Substitutions in a minibinder against a DUF86 domain-containing protein

The target is a DUF86 domain-containing protein with this sequence: MRDLKIYFHDILDSINLIEKYISGKKEQDFIDDIQLQDSVIRRLEIIGEAVKHIPESIRNQNLSIPWRQIAGLRDMLIHEYFGIKMSRVWKILIENLSELKNTIICLIVEKNDEDRY

The binder, a 94-residue minibinder, starts from this sequence: SKEKKKMRKRVLRLLQHNPEIKEYGRKIFQAETKEEKIEIAIDMINALLKELGLEPLSEEEKKEAKERLQAAEPDMILKVIIKVVYEIIDKYFQ

Here is the predicted structure of the unmutated complex.
């Protein structure tokens, strides 16, 4: 129980940092900025690892989130550097992170209500 | 009341599963300025209230919600949205 909330907060904090890093940026800015890429990729690695600890029962209630793709980010980023297109990373940022963030917030709120008893 | 708790829980389900509501969340994430995020957040609050069968924010409530959203860090916007909707629910069942 406590470990699950830790993973939720790791995911949330990492998404919030990515959102801050890319604020006001366009895809070409991301593609042209290696320092920005490195910062975002590190946060995605943390997210990908943390998502592996989310129970299947929770993932099955939230099927619009591409859990397998997100969980695989760490392995993909570590082992396929030359094969990774930064446009694909950018697509994950703008298409998938907002729903994941909002889902995590809802799960935290729901768990806080349960833990009061 | 049990009806109040049910409605609060429905807010969380709408945020997670309702396509229109999730689209507002996506638009907030992608918006370029805080002013844009706040306007979309107000629309999201009213969409949630509509799904619950409640009246949209009054002009006074909208002004108060905008002030709270303006004071909040961008990463807290969804929490403010939830709080505002919860407060409207609480008033409805008082």
């Amino acid at each position: 129980m406590r470990d699950l909330k830790i993973y939720f907060h790791d995911i949330l904090d990492s998404i919030n940092l990515i959102e801050k890093y890319i604020s006001g940026k366009k895809e070409q800015d991301f593609i042209d900025d290696i320092q920005l890429q490195d910062s975002v990729i590190r946060r995605l690695e943390i997210i990908g690892e943390a998502v592996k600890h989310i129970p299947e029962s929770i993932r099955n209630q939230n099927l619009s989130i591409p859990w397998r793709q997100i969980a695989g980010l760490r392995d993909m980023l570590i082992h396929e550097y030359f094969g990774i297109k930064m446009s694909r990373v950018w697509k994950i940022l703008i298409e998938n992170l907002s729903e994941l963030k909002n889902t995590i917030i809802c799960l935290i709120v729901e768990k806080n209500d349960e833990d009061r008893y | 009341s049990k009806e109040k708790k049910k409605m609060r829980k429905r807010v969380l389900r709408l945020l997670q599963h309702n396509p229109e509501i999730k689209e507002y969340g996506r638009k907030i994430f992608q918006a370029e300025t805080k002013e844009e995020k706040i306007e979309i957040a107000i629309d999201m609050i009213n969409a949630l209230l509509k799904e619950l069968g409640l009246e949209p924010l009054s002009e006074e409530e909208k002004k108060e919600a905008k002030e709270r959203l303006q004071a909040a860090e961008p990463d807290m916007i969804l929490k403010v949205i939830i709080k505002v909707v919860y407060e409207i629910i609480d008033k409805y069942f008082q």

The site is mostly helical. It centers on the target's stretch from L93 to Y117 and takes in I15, N16, E19 and nearby loops. The binder meets it chiefly with helices 1, 2 and 5. All structures and effects described here come from a structural model, so they are plausible predictions that no experiment has checked. Each trial is compared with the running best, initially the starting design.

Trial 1 is F29N, in binder helix 2, and predicted binding is weaker. Phenylalanine lies against target I15, E19, L97 and S98, whereas asparagine reaches only S98. Binder Q30 also loses its hydrogen bond to the backbone of target I94. A small polar side chain probably leaves this partly hydrophobic patch uncovered.

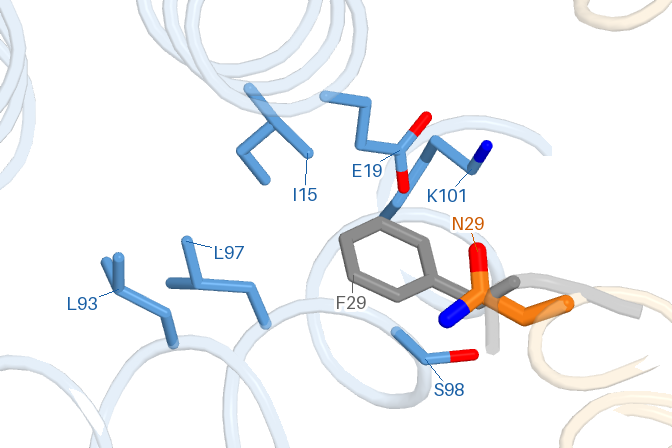
F29N near target I15, E19, L97 and S98, with the old side chain gray, the new one orange and target residues blue. Here and below, any dashes link polar atoms that lie close in one sampled model; the text follows the consensus of the predictions, so the two can differ.

Trial 2, G25Y, ranks lower. This helix 2 glycine only grazes target S98 and N102, while tyrosine presses against both. Binder K37 loses its salt bridge to target E19. The added contact brings no benefit, perhaps because the helices sit too close here for a ring.

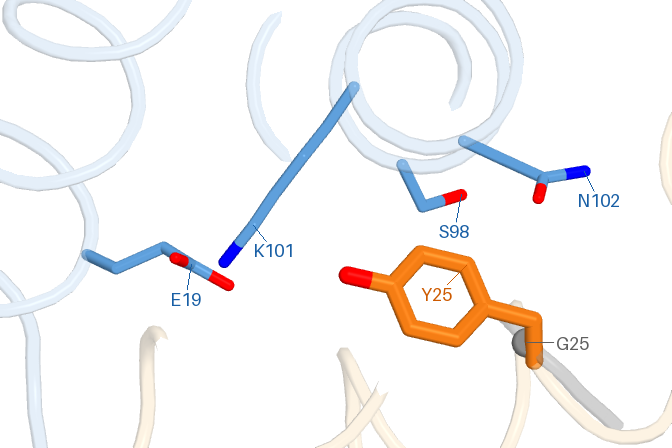
G25Y beside target S98 and N102.

Trial 3 makes L12W in helix 1, and the predicted effect is strongly negative. Leucine nestles against target C106, V109 and E110. With tryptophan the model cannot place the binder reliably, so there are no new contacts to read. The bulky ring may simply not fit.

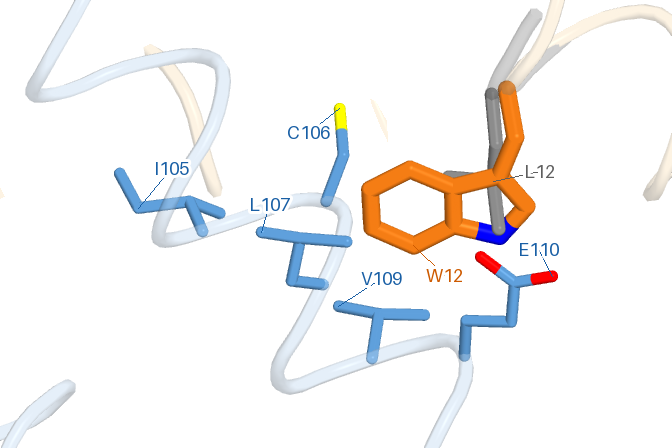
L12W, laid onto the earlier design's pose, near target C106, V109 and E110.

With D75W in trial 4, predicted binding is about the same. Aspartate, in helix 5, touches target N16. Tryptophan extends to E19 and K20 and gains a backbone hydrogen bond with target K101, while the binder's K37 bridge disappears. There seems to be room for bulk here but little reward, and the starting design stays.

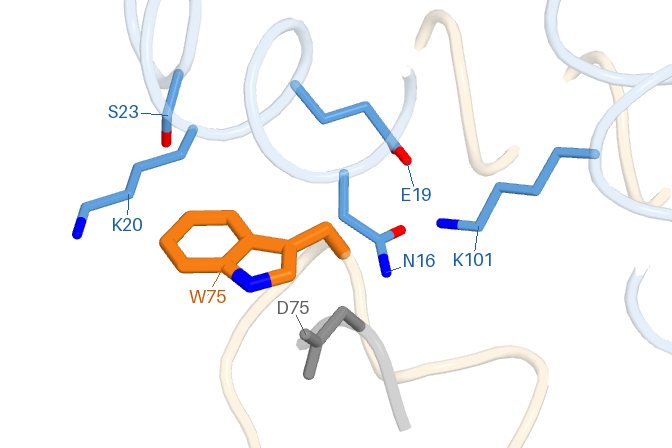
D75W near target N16, E19, K20 and K101.

Trial 5 is Q16M, and predicted binding is stronger. From helix 1, glutamine touches only target C106, but methionine also reaches T103 and L107. Its flexible, nonpolar chain likely suits this greasy surface better than an amide does. Elsewhere, binder K5 settles against target Y117, and the K37 bridge is lost, suggesting that it is dispensable. Q16M enters the running best.

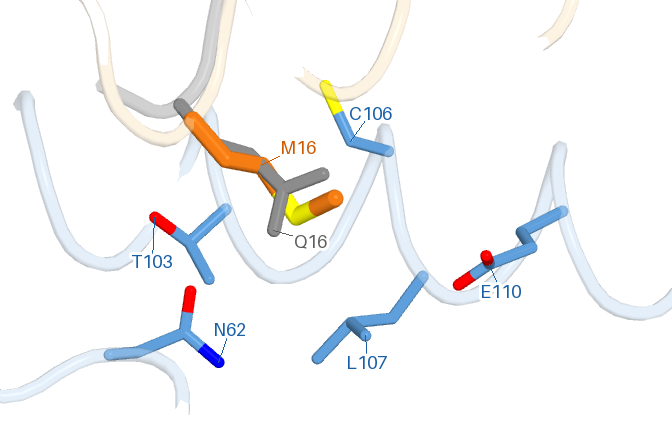
Q16M beside target T103, C106 and L107.

Trial 6, D75N, ranks about level and is not kept. Asparagine touches target N16 just as aspartate does, though binder K5 no longer rests on target Y117. The negative charge at position 75 appears to matter little.

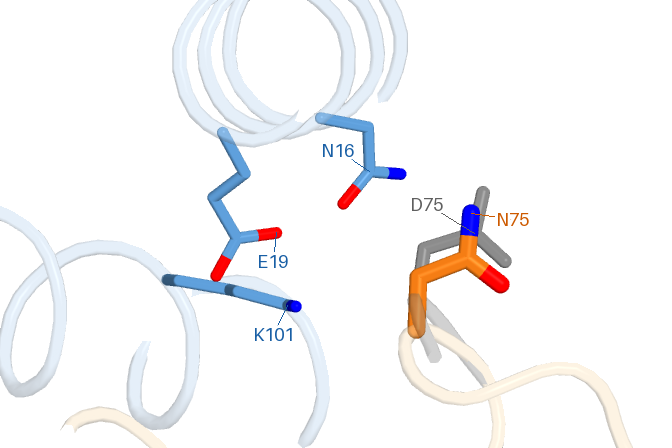
D75N beside target N16.

For trial 7, M7L+M16Q+K27E, the predicted effect is negative. Binder positions 7 and 27 have no lasting contact with the target before or after. Returning to glutamine at 16 gives up target T103 and L107, although the K37 bridge comes back. Given trial 5, losing methionine is the likeliest cause, but the other substitutions may contribute.

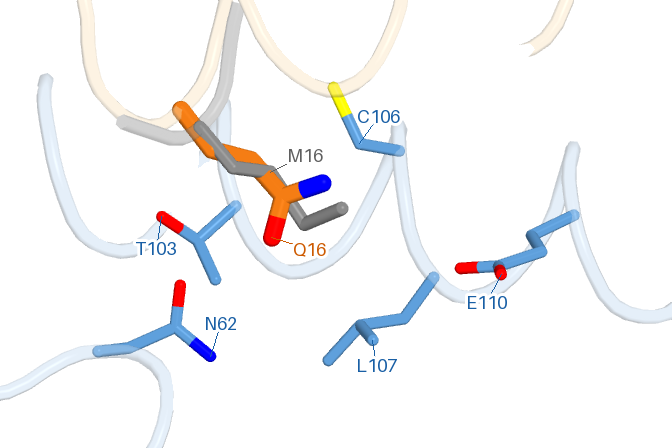
M16Q beside target T103, C106 and L107.

Trial 8 introduces K9P, which ranks far lower. Lysine only brushes target E110, and proline makes no stable contact. The losses spread further: binder K5 parts from target Y117, binder M16 from target L107, and binder Y86 from target V109. Proline cannot donate a backbone hydrogen bond, so it probably distorts helix 1.

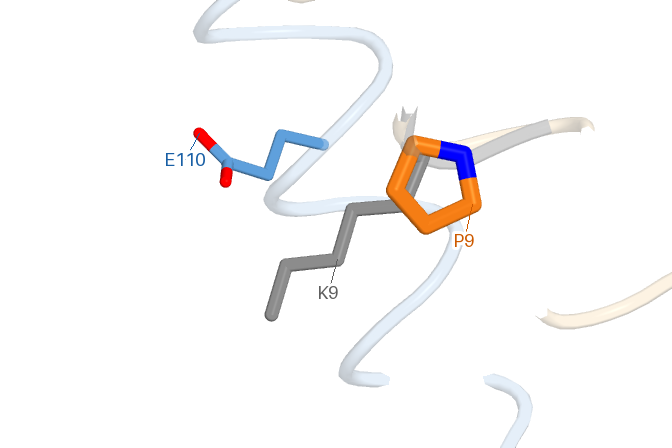
K9P near target E110.

Trial 9 combines K27R+D75S+K79L, and the predicted effect is positive. Binder position 27 still has no steady partner, and serine at 75 keeps the contact with target N16. In helix 5, leucine at 79 sits against target I105, which lysine hardly reaches. Binder E32 also gains a salt bridge to target K26. Pairing leucine with isoleucine is an appealing explanation, but no variant isolates it. All three substitutions are carried forward.

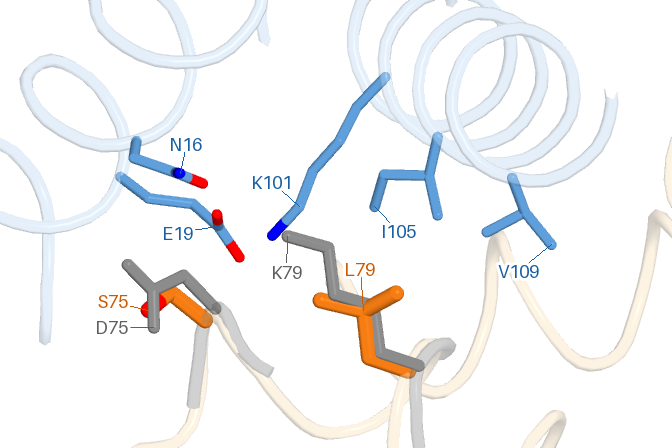
D75S and K79L near target N16, K101 and I105.

Trial 10, F29W, ranks higher. In the running best, phenylalanine contacts target E19, L97, S98 and K101. Tryptophan trades K101 for I15 and forms a hydrogen bond to the backbone of target L93. The larger ring likely covers the patch better, and its NH offers a donor that phenylalanine lacks. W29 joins the running best.

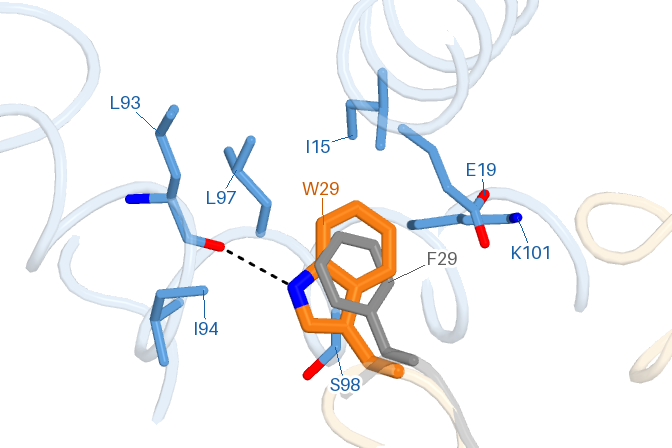
F29W among target I15, E19, L93, L97, S98 and K101.

In trial 11, W29Q+E32K+S75K, predicted binding is much weaker. Glutamine at 29 retains only target S98, and binder Q30 lets go of target I94. Reversing the charge at loop position 32 removes the bridge to target K26. Lysine at 75 still touches target N16 but lacks the backbone hydrogen bond that serine makes with target K101. The loss at 29 echoes trial 1, though the effects cannot be separated.

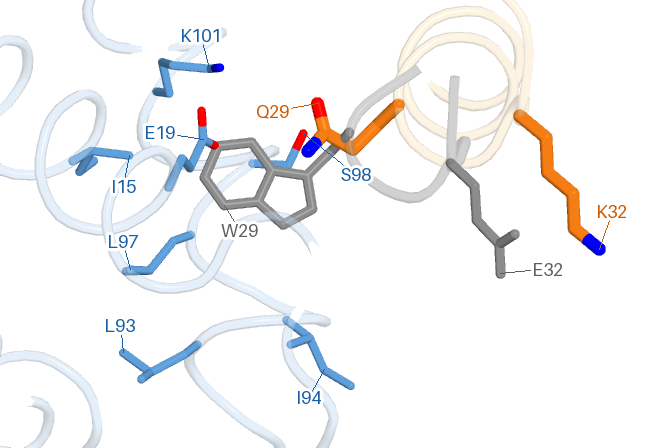
W29Q and E32K, with target I15, E19, L93, I94, L97 and S98.

Trial 12 is K22Y, and its predicted effect is negative. This helix 2 lysine forms a salt bridge with target E99 and a hydrogen bond with target S64. Tyrosine still leans on E99 but makes neither bond, which suggests that the charged tip matters more than contact alone.

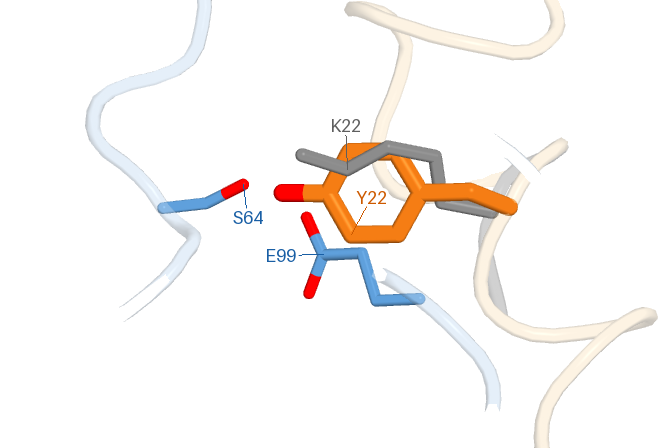
K22Y near target S64 and E99.

Trial 13, L15M in helix 1, leaves predicted binding essentially unchanged. Both side chains rest on target C106. Methionine adds a backbone hydrogen bond with target N102, while binder Q30 loses some contact with target I94. Either nonpolar chain seems adequate, and leucine stays.

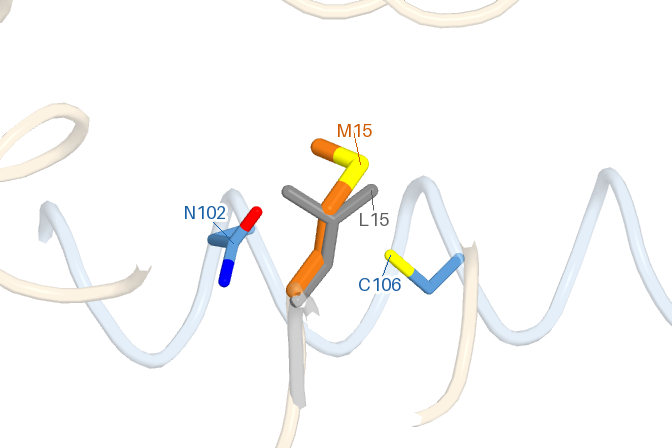
L15M beside target N102 and C106.

Trial 14 makes M16F, and the design ranks far lower. Phenylalanine touches target T103, C106 and L107, just as methionine does. Elsewhere, binder W29 gains target K101 and binder Q30 eases away from target I94. These contacts do not explain so large a drop. Possibly a rigid ring fits poorly where methionine can bend.

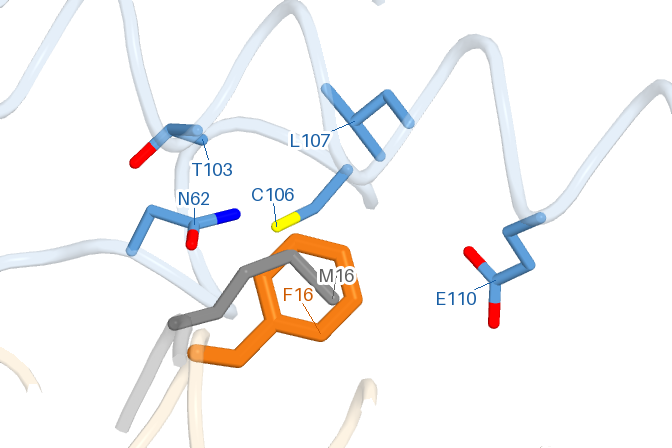
M16F beside target T103, C106 and L107.

With W29R in trial 15, predicted binding is weaker. Arginine hydrogen-bonds to target S98 but gives up I15, E19, L93 and L97. Binder Q30 loses target I94, and binder K22 loses target S64. A long, charged chain is apparently a poor substitute for a broad aromatic face.

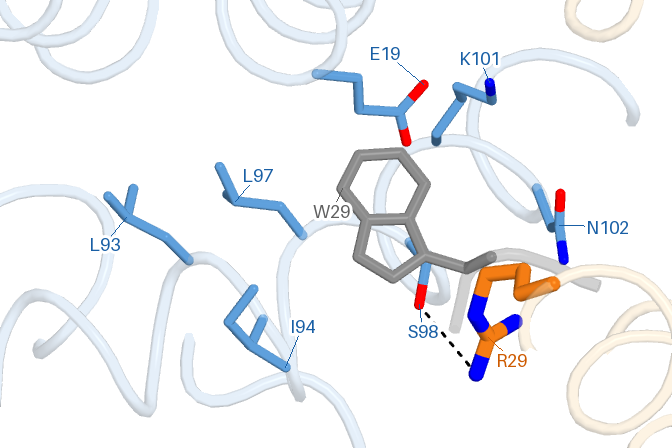
W29R near target E19, L93, L97 and S98.

Trial 16, M7L+G25E+W29F, ranks lower. Binder position 7 remains out of steady contact, and glutamate at 25 gains a hydrogen bond to target N102. Phenylalanine at 29 now touches only target S98, less than it reaches in earlier designs with G25. Binder Q30 loses target I94, and binder S75 loses its bond with target K101. Trial 10 suggests that giving up tryptophan is costly, and glutamate may also nudge helix 2 away, but their shares are unknown.

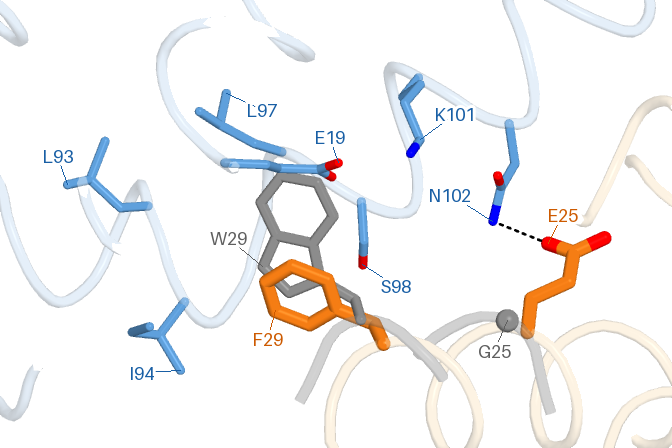
W29F and G25E near target L93, L97, S98 and N102.

The best design overall is the one from trial 10, carrying Q16M+K27R+F29W+D75S+K79L. It ranks far higher than the start, and the model is confident in its interface. Its sequence is: SKEKKKMRKRVLRLLMHNPEIKEYGRRIWQAETKEEKIEIAIDMINALLKELGLEPLSEEEKKEAKERLQAAEPSMILLVIIKVVYEIIDKYFQ

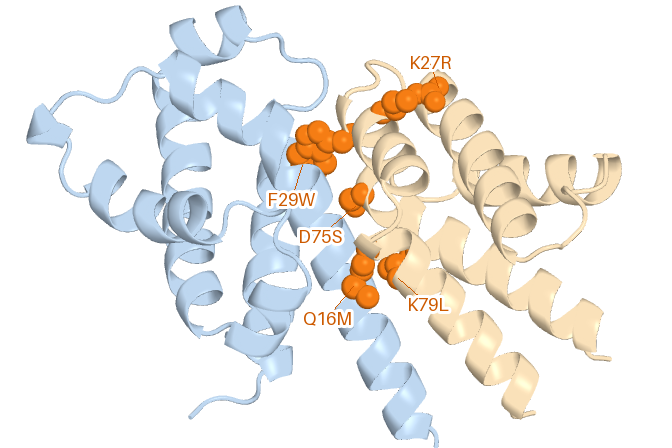
The whole final complex, target pale blue and binder pale orange, with side chains that differ from the start as orange spheres.

For this target, the predictions favor two well-fitted hydrophobic patches with polar bonds around them. On binder helix 2, position 29 does best with tryptophan, which covers target I15, E19, L97 and S98 and bonds to the L93 backbone, while binder Q30 holds target I94. Lysine at 22 suits target E99 and S64. On helix 1, the surface around target C106 favors moderately sized nonpolar chains: leucine at 12, leucine or methionine at 15, and methionine at 16. Helix 5 adds binder L78 and L79 against target I105, although their individual contributions are untested, and position 75 tolerates varied side chains.

The predictions argue against aromatic rings at binder positions 12, 16 and 22, polar or charged replacements at 29, and proline at 9 within helix 1. Glycine remains the safest choice at 25. Throughout, the fit and chemistry of a side chain appear to matter more than how much of the target it touches.